The surface of cyanuric acid amidohydrolase from Bradyrhizobium diazoefficiens that this binder covered was built around a helix carrying two aromatic residues and several small ones. Around it lay neighboring helices and loops, many of them bearing acidic side chains. The binder was a 65-residue miniprotein with two helices. All the structures and binding effects described here were computed, and none was measured.

Target sequence: MRTTSVGVFKIVTKGPGDVSGLMAMIGSGAIDPKSILAVLGKTEGNGGVNDFTREYAVAALCTALAPQLGLSPEEVEQRIAFVMSGGTEGVLSPHITVFTRREVERRPAGLSGKRLSIGMAHTRDFLPEELGRAAQIAETAAAVKAAMADAGIADPADVHFVQIKCPLLTSDRVEAASARGNKTATTSAYGSMAYSRGASALGVAVALGETGSDISDGDVLRRYDLFSKVASTSAGIELMHNVVIVLGNSAASASEFEIGHAVMNDAIDAAAVTSALKCVGLGVAPQAEAGRELVNIFAKAEASPDGSVRGFRHTMLEDTDISSTRHARAAVGGLIAGLAGTGAVYVSGGAEHQGPAGGGPVAVIARLSD

Starting binder: MDDFDKMTSEERKLFIQALKYLKKKLEKRLEAMEEFGGDDDDDEEMKAIRNFIQMLKEFLARFEE

Modelled complex:
């Protein structure tokens, strides 16, 4: 059994181009750049199709890391999984979370329980007509199982968060399908983000046994009773495949971190957030005295599609100036920030098939000091 | 831009390199889109990419050697 050590570093940024915190941690030896596997980020912007702040943040990180790795920026981008989630509405604060992984010869004798592990895989490139459809679901399910194996996780119950970067459609991608005589799930670039996120989340659900494997094209964005409790999917223009990052706990991990999760049933589900904190031995607000330290919280946010929260009408879907996704990130972000004691938390929009409709997964990483 | 003037020489070098890398990526994407796209002038995605590339060109021209 392979033994690994996983590191998790939350670094506040002053803007999408700010690499100074990461470079300082590399310079001090706190982060070995050769060990960096993935970076999840909250960036300014609106989270839409043409939100270039995400790509700028990736370009800045790749350029800064290139000399550290002896690689070109392009090679860095191929080696490290970058997932940027646009939008810091309300009290949400820009930051990155850097995940490192090293192999170690053996687990230290004093470590107890399962500890945080990370695994990665990706799918083949999709044809545009496959986005939001059964082929994307099936390929994503296979990639989730491969990422679980890479993490040393066999039991689906040990998986607590699955982050996916997935593609979207542009007009050229729609036309490429049309040139082959095929129709895409939609011709709308923005609308395709929902299809791709939803199919990707259903792939997680299939892989983890949260649903059956017989999901049709027509179920995507329609059968909202089908969902994953741990999927977090974000669409981007820059790729035509899914990148899958599995986070969970493994007995083979020597990490000083642990992860847990719960599922929010709606945007104000404080009990679910509290339950996720409790899974890793934390209460409301930081618990320094408990020998555990909050590192970060990762959540999905969505405006309830039926226009109500617990029987009370909401107006997020009716606002012609501010999209419902931006409202949802602010609302869920405010709730989580109040319970966690910080706005530097990862709250992403677009929760199709990710938790129940209007809700979403919430995962918590804590550092353990023994 | 004012934050750029306060950067060290090394910080400025990395910043300019990042913008050049980003511009290169967007130019490649635009070329691929133009190969398949028909009417370039009305495409919202292509228009946004062209405008952003132009902004990067103008910014880089002020600070390139």
């Amino acid at each position: 059994m392979r033994t690994t050590s996983v590191g998790v570093f939350k670094i506040v940024t002053k803007g999408p181009g700010d690499v100074s915190g990461l470079m300082a941690m590399i310079g001090s030896g706190a982060i070995d750049p050769k060990s960096i596997l993935a970076v999840l980020g909250k960036t300014e912007g609106n989270g839409g199709v043409n939100d270039f702040t995400r790509e700028y943040a990736v370009a800045a990180l790749c350029t800064a890391l290139a000399p550290q790795l002896g690689l070109s920026p392009e090679e860095v981008e191929q080696r490290i999984a970058f997932v940027m989630s646009g939008g810091t509405e309300g009290v949400l604060s820009p930051h990155i979370t850097v995940f490192t992984r090293r192999e170690v010869e053996r687990r230290p004798a004093g470590l107890s329980g399962k500890r945080l592990s990370i695994g990665m895989a990706h799918t083949r490139d999709f044809l545009p007509e496959e986005l939001g459809r059964a082929a994307q679901i099936a390929e994503t399910a296979a990639a989730v199982k491969a990422a679980m194996a890479d993490a040393g996780i066999a039991d689906p119950a040990d998986v607590h968060f699955v982050q996916i970067k997935c593609p979207l459609l542009t007009s050229d991608r729609v036309e490429a399908a049309s040139a082959r005589g095929n129709k895409t799930a939609t011709t709308s670039a923005y609308g395709s983000m929902a299809y791709s996120r939803g199919a990707s989340a259903l792939g997680v659900a299939v892989a983890l046994g949260e649903t059956g494997s017989d999901i049709s094209d027509g179920d995507v964005l329609r059968r909202y009773d089908l969902f994953s409790k741990v999927a977090s999917t974000s669409a981007g223009i820059e790729l035509m495949h899914n990148v899958v990052i599995v986070l969970g706990n493994s007995a083979a991990s020597a990490s000083e971190f642990e992860i847990g999760h719960a599922v929010m049933n709606d945007a104000i589900d404080a009990a679910a957030v509290t339950s996720a904190l409790k899974c890793v031995g934390l209460g409301v607000a930081p618990q320094a005295e408990a020998g555990r330290e909050l590192v970060n919280i990762f959540a999905k946010a969505e405006a309830s599609p039926d226009g109500s929260v617990r029987g009370f009408r909401h107006t997020m879907l009716e606002d012609t100036d501010i999209s419902s996704t931006r409202h949802a990130r602010a609302a869920v972000g405010g709730l989580i920030a109040g319970l966690a004691g910080t706005g530097a938390v990862y709250v992403s929009g677009g929760a199709e098939h990710q938790g129940p409709a209007g809700g979403g997964p919430v995962a918590v990483i804590a550092r353990l000091s023994d | 831009m004012d934050d750029f003037d306060k950067m060290t020489s090394e910080e400025r070098k990395l910043f300019i390199q990042a913008l050049k890398y980003l511009k290169k990526k967007l130019e490649k994407r635009l070329e691929a889109m133009e190969e398949f796209g028909g009417d370039d002038d009305d495409d919202e995605e292509m228009k946004a990419i062209r405008n952003f590339i132009q902004m990067l060109k103008e910014f880089l021209a002020r600070f390139e050697e």

A script chose the substitutions, and each trial was compared with the best design up to that point, called the reference.

Trial 1 made p.Phe15Ala in the binder's first helix, where the phenylalanine had rested against the target's Tyr56. Predicted affinity rose, and the variant became the reference. The alanine only grazed Tyr56, so the contacts did not explain the gain. Possibly the large ring had cost more to accommodate than it returned.

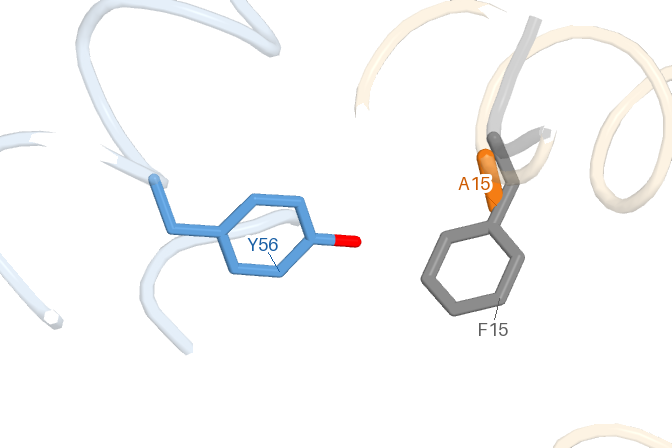
The binder's p.Phe15Ala beside the target's Tyr56, with the old side chain in gray, the new one in orange and the target residue in blue. In every panel, a dashed line is a polar contact in that particular model; only those that persist from model to model count as bonds in the text.

Trial 2 tested p.Phe52Met in the second helix, where the binder's Phe52 lay against a target residue that happened also to be Phe52. Predicted affinity was essentially unchanged, and the substitution was not kept. Methionine met the same target ring, and the binder's Ala48 gained contact with it too. A flexible hydrophobic chain apparently served about as well as an aromatic one.

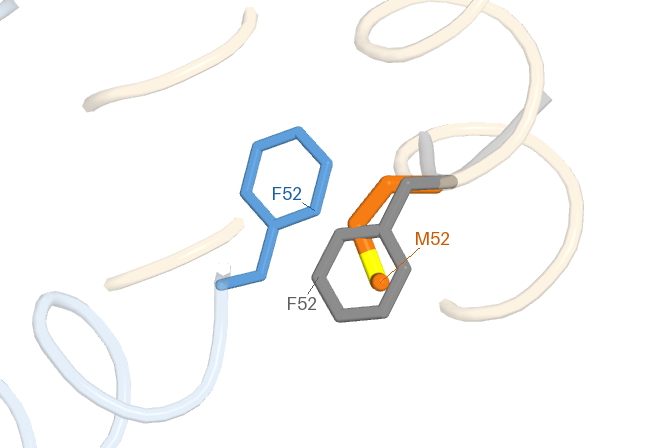
The binder's p.Phe52Met next to the target's Phe52.

In trial 3, p.Arg29Ala replaced a first-helix arginine that formed a salt bridge with the target's Glu55 and leaned on its Ile237 and Glu238. The change was computed to be unfavorable and was dropped. Alanine held no lasting contact with the target. Elsewhere, binder Ala48 gained contact with target Phe52, while binder Ala18 and Glu45 lost the target's Thr63 and Ala189, respectively. A methyl group probably lacked both the reach and the charge that this acidic patch favored.

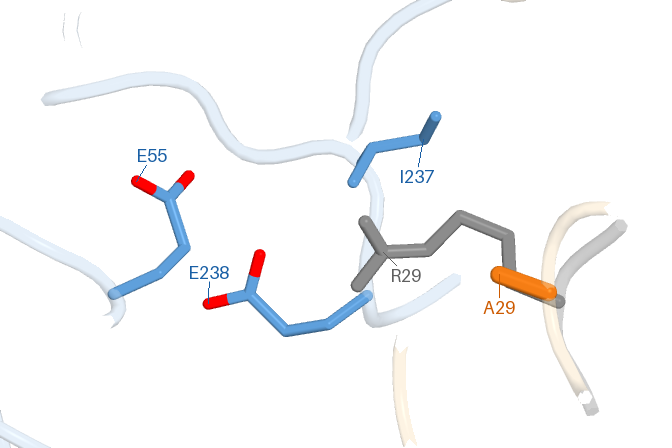
The site of p.Arg29Ala, with the target's Glu55, Ile237 and Glu238.

Trial 4 introduced p.Gln17Lys at a first-helix glutamine that just brushed the target's Thr63. The computed effect was neutral, so the reference stood. Lysine settled against Thr63 and binder Leu14 reached target Val19, but binder Ala18 lost its own contact with Thr63. These gains and losses may have cancelled out.

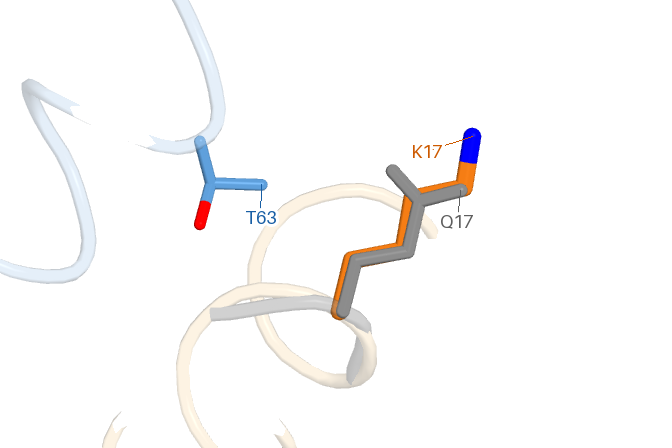
The binder's p.Gln17Lys near the target's Thr63.

Trial 5 combined p.Gln17Asp, p.Leu19His and p.Gly37His along the first helix. Gln17 had lightly touched the target's Thr63, Leu19 had lain against its Tyr56, and Gly37 had skimmed its Glu175. Together the substitutions were expected to help, and all three entered the reference.

Asp17 stayed at the fringe of Thr63, while His19 kept the contact with Tyr56 and added a hydrogen bond to it. His37 lay against the target's Ser171, Asp172 and Glu175, hydrogen bonding to Ser171 and the backbone of Asp172. Binder Leu14 also gained target Val19, and binder Ala18 traded target Thr63 for Tyr56. Either histidine could have contributed, since its ring can both pack and hydrogen bond, but no substitution was tested separately.

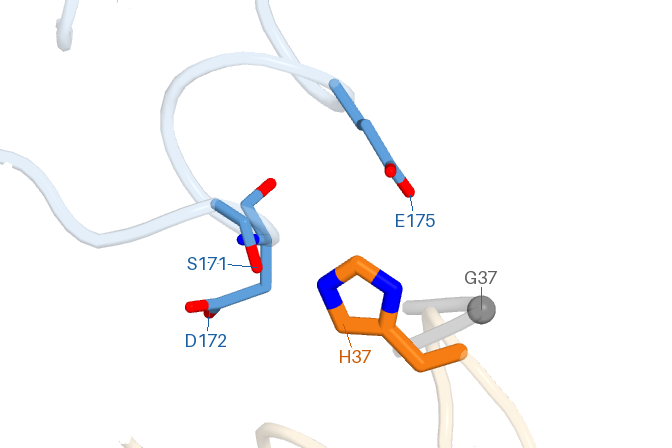
The binder's p.Gly37His with the target's Ser171, Asp172 and Glu175.

Trial 6 enlarged three binder alanines through p.Ala15Ile, p.Ala18Trp and p.Ala48Tyr. On the target, Ala15 had grazed Tyr56, Ala18 had sat against Tyr56 and Ala60, and Ala48, in the second helix, had met Asn50. Predicted affinity fell sharply, and the set was discarded.

Ile15 found no stable partner. Trp18 spread over the target's Gly17, Tyr56, Ala59, Ala60 and Thr63 and hydrogen bonded to the Tyr56 backbone, while Tyr48 added a bond to the Asn50 backbone. Other contacts appeared too, but binder Leu14 lost target Val19 and binder Ile49 lost target Phe52. The added bulk may have shifted the helices out of a close fit, although the blame could not be placed on one residue.

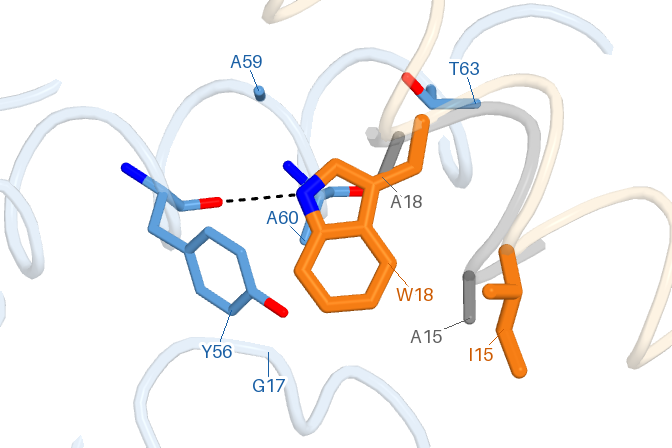
The binder's p.Ala18Trp and p.Ala15Ile, with the target's Gly17, Tyr56, Ala59, Ala60 and Thr63.

Trial 7 made p.Lys28Arg at a first-helix lysine with no persistent target contact. Predicted affinity held level, and lysine was retained. Arginine did not engage the target either, and binder Phe36 lost a contact with target Glu175. Exchanging one positive side chain for another seemed to matter little at a position without a partner.

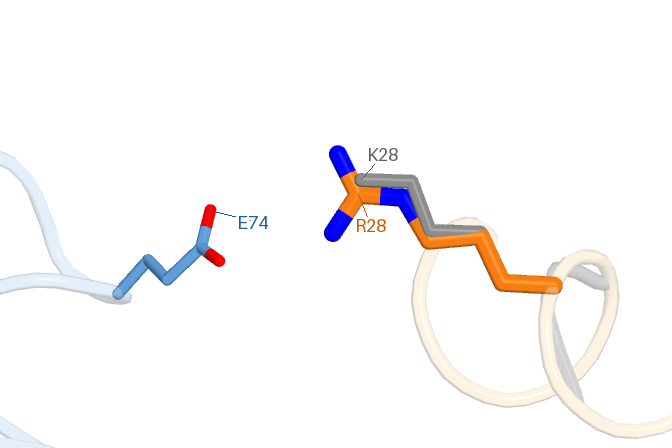
The binder's p.Lys28Arg, shown with the target's Glu74.

Trial 8 paired p.His37Leu with p.Phe52Met. The binder's His37 had hydrogen bonded to the target's Ser171 and Asp172 and touched its Glu175, while binder Phe52 had rested on target Phe52. The pair was computed to be favorable and was carried forward.

Leu37 lay against Ser171 and Asp172 without the hydrogen bonds, and Met52 kept the contact with the target's ring. The methionine had been neutral alone in trial 2, which pointed toward leucine, though the background had since changed. Leucine favors helices, and exposed hydrogen bonds often earn little because water competes for them, so the exchange may have been a cheap one.

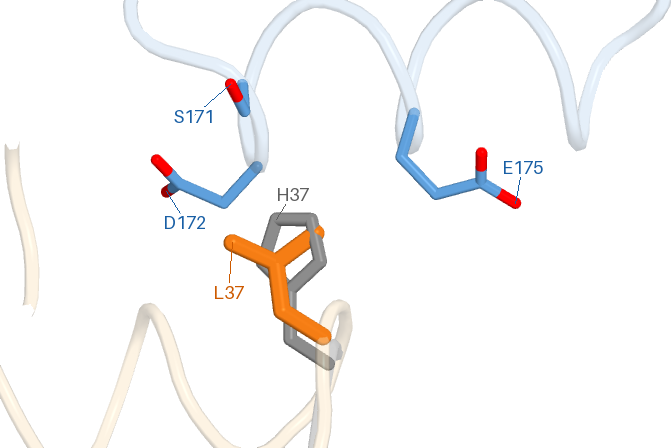
The binder's p.His37Leu beside the target's Ser171, Asp172 and Glu175.

In trial 9, p.Ala48Gly removed the second-helix methyl group that touched the target's Asn50. This was expected neither to help nor to hurt, and alanine stayed. Glycine made only glancing contact with target Asn50 and Phe52. Meanwhile binder Lys25 formed a salt bridge with target Glu55, the backbone of binder Glu44 hydrogen bonded to Asn50, and binder Glu45 met target Ala189. Those adjustments perhaps offset the lost packing and glycine's poor fit to a helix.

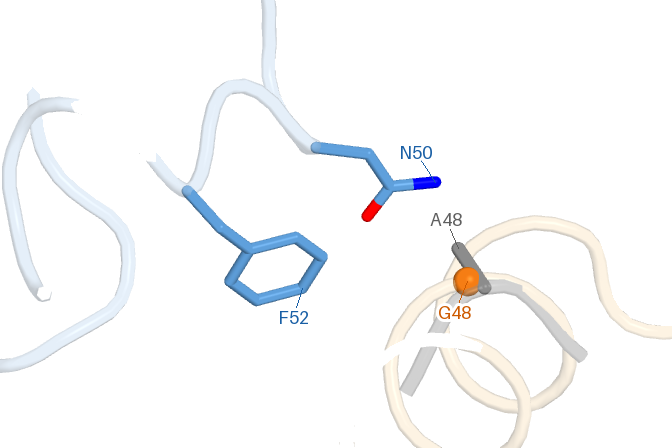
The site of p.Ala48Gly, with the target's Asn50 and Phe52.

Trial 10 applied p.Arg29Phe to the arginine that paired with the target's Glu55 and lay along its Ile237 and Glu238. The substitution was computed to be strongly unfavorable and was rejected. The binder could no longer be placed reliably on the target, so there were no new contacts to read. As with alanine, the missing charge was a likely cause, and a rigid ring may also have fitted poorly among the glutamates.

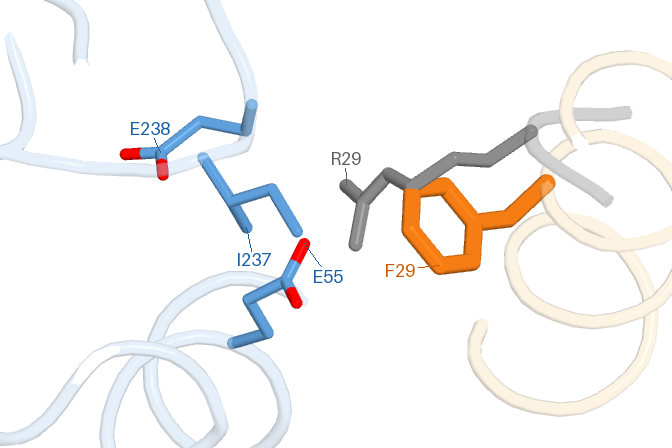
The p.Arg29Phe variant laid onto the earlier design's pose, with the target's Glu55, Ile237 and Glu238.

Trial 11 brought p.Tyr21Lys and p.Leu26Gln to the first helix. Tyr21 had covered the target's Ala59, Pro73 and Glu74 and hydrogen bonded to its Glu77, and Leu26 had pressed on target Phe52. Predicted affinity fell steeply, leaving the reference in place. No trustworthy arrangement of the complex emerged. Both substitutions put flexible polar chains where nonpolar surface had met the target, and either or both could have been responsible.

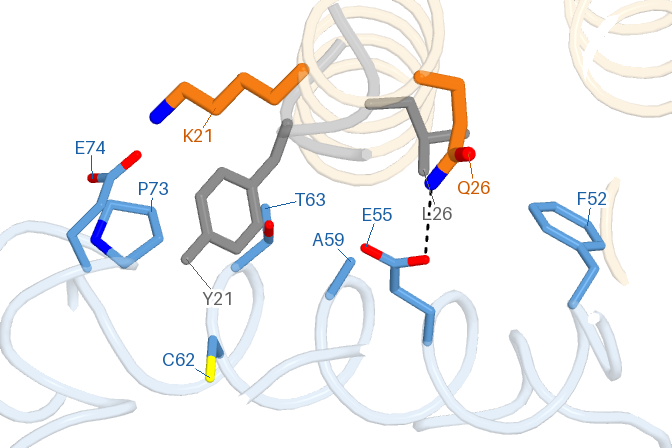
The p.Tyr21Lys and p.Leu26Gln substitutions, with target residues including Phe52, Ala59, Pro73 and Glu74.

Trial 12 joined p.Leu14Ile to p.Arg29His. Leu14, early in the first helix, had touched the target's Val19, Thr63 and Ala64, and Arg29 still held its salt bridge to target Glu55 alongside Ile237 and Glu238. The combination was expected to hurt and was set aside. Ile14 kept the same partners, whereas His29 retained only Ile237. Histidine is shorter than arginine and mostly uncharged, so the lost salt bridge was the likelier cause, in line with the other replacements at position 29.

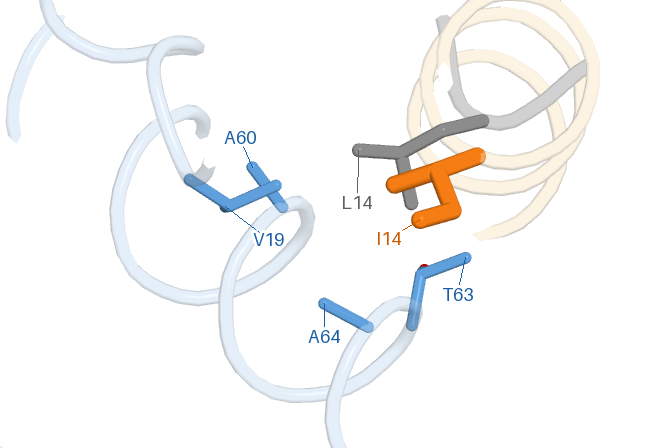
The binder's p.Leu14Ile among the target's Val19, Ala60, Thr63 and Ala64.

Trial 13 tested p.Leu14Gln with p.Phe59Asn. Leu14 had lain against the target's Val19, Thr63 and Ala64, while Phe59, in the second helix, had no regular contact with the target. Predicted affinity rose, and both substitutions joined the reference.

Gln14 still rested on Val19 and Ala64, and it hydrogen bonded to Thr63 and the backbone of target Ala60. The binder's Asp17 and Tyr21 also closed in on Thr63, while Asn59 remained out of contact. Glutamine's ability to pack with its stem and bond with its amide offered a plausible explanation, but an indirect effect from position 59 could not be excluded.

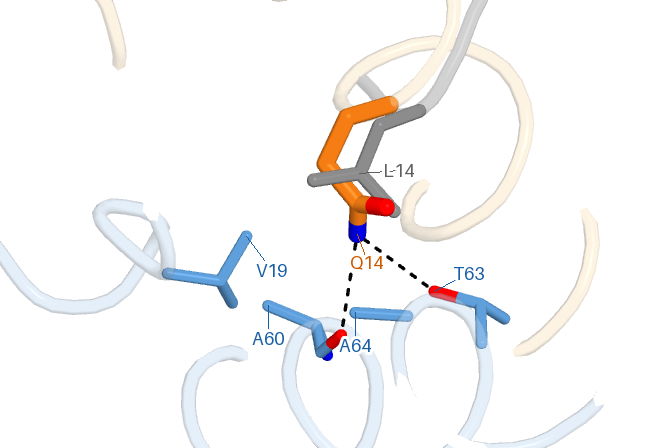
The binder's p.Leu14Gln among the target's Val19, Ala60, Thr63 and Ala64.

Trial 14 made p.Ala18Tyr, p.Leu22Ile and p.Leu37Asn in the first helix. On the target, Ala18 had touched Tyr56 and Ala60, Leu22 had touched Glu55 and Tyr56, and Leu37 had touched Ser171 and Asp172. The set was expected to hurt badly and was not adopted. The modelled complex was too uncertain to supply contacts. Crowding at position 18 would fit trial 6 as well, but isoleucine's branching or asparagine's weak helix preference might also have mattered.

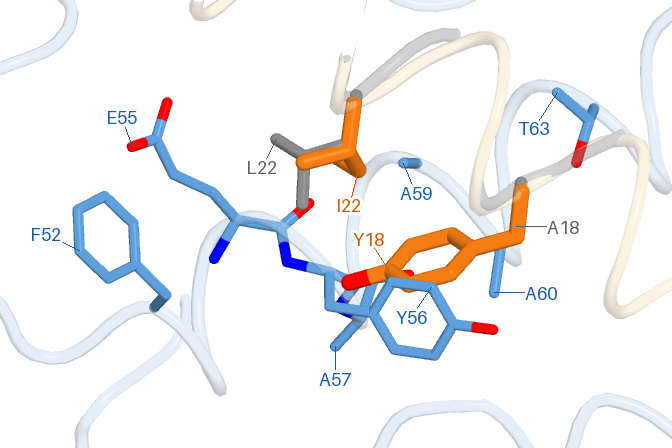
The variant with p.Ala18Tyr and p.Leu22Ile laid onto the earlier design's pose, with target residues including Glu55, Tyr56 and Ala60.

The best design overall was the reference from trial 13, whose predicted affinity was far above that of the starting binder. Relative to the start, it carried p.Leu14Gln, p.Phe15Ala, p.Gln17Asp, p.Leu19His, p.Gly37Leu, p.Phe52Met and p.Phe59Asn.

Final binder: MDDFDKMTSEERKQAIDAHKYLKKKLEKRLEAMEEFLGDDDDDEEMKAIRNMIQMLKENLARFEE

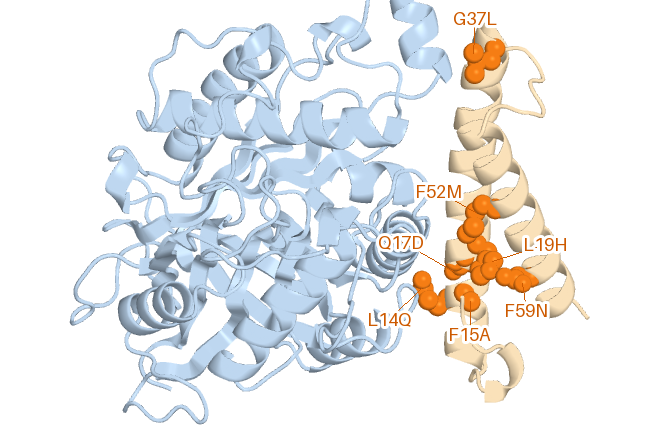
The whole final complex, with the target in pale blue, the binder in pale orange and the side chains that differ from the start as orange spheres.

For this target, the predictions most clearly favored arginine at binder position 29, long and positive enough to pair with the target's Glu55. The best design met the target's Glu74 and Glu77 with Lys24 and Lys25, which were never varied, and laid Tyr21 across the surface beside them. It surrounded target Phe52 with hydrophobic side chains at positions 26, 48, 49 and 52, the last accepting either phenylalanine or methionine. Around target Tyr56, the favored arrangement was alanine at 15 and 18, histidine at 19 and leucine at 22. Toward the ends of the first helix, the predictions favored designs with a hydrogen-bonding glutamine at 14 and a leucine at 37, though these, like His19, arrived with other substitutions.

The predictions argued against replacing the binder's Arg29 with an uncharged residue. With less certainty, because the changes came in groups, they also argued against large aromatic rings at position 18 and against trading Tyr21 and Leu26 for flexible polar side chains.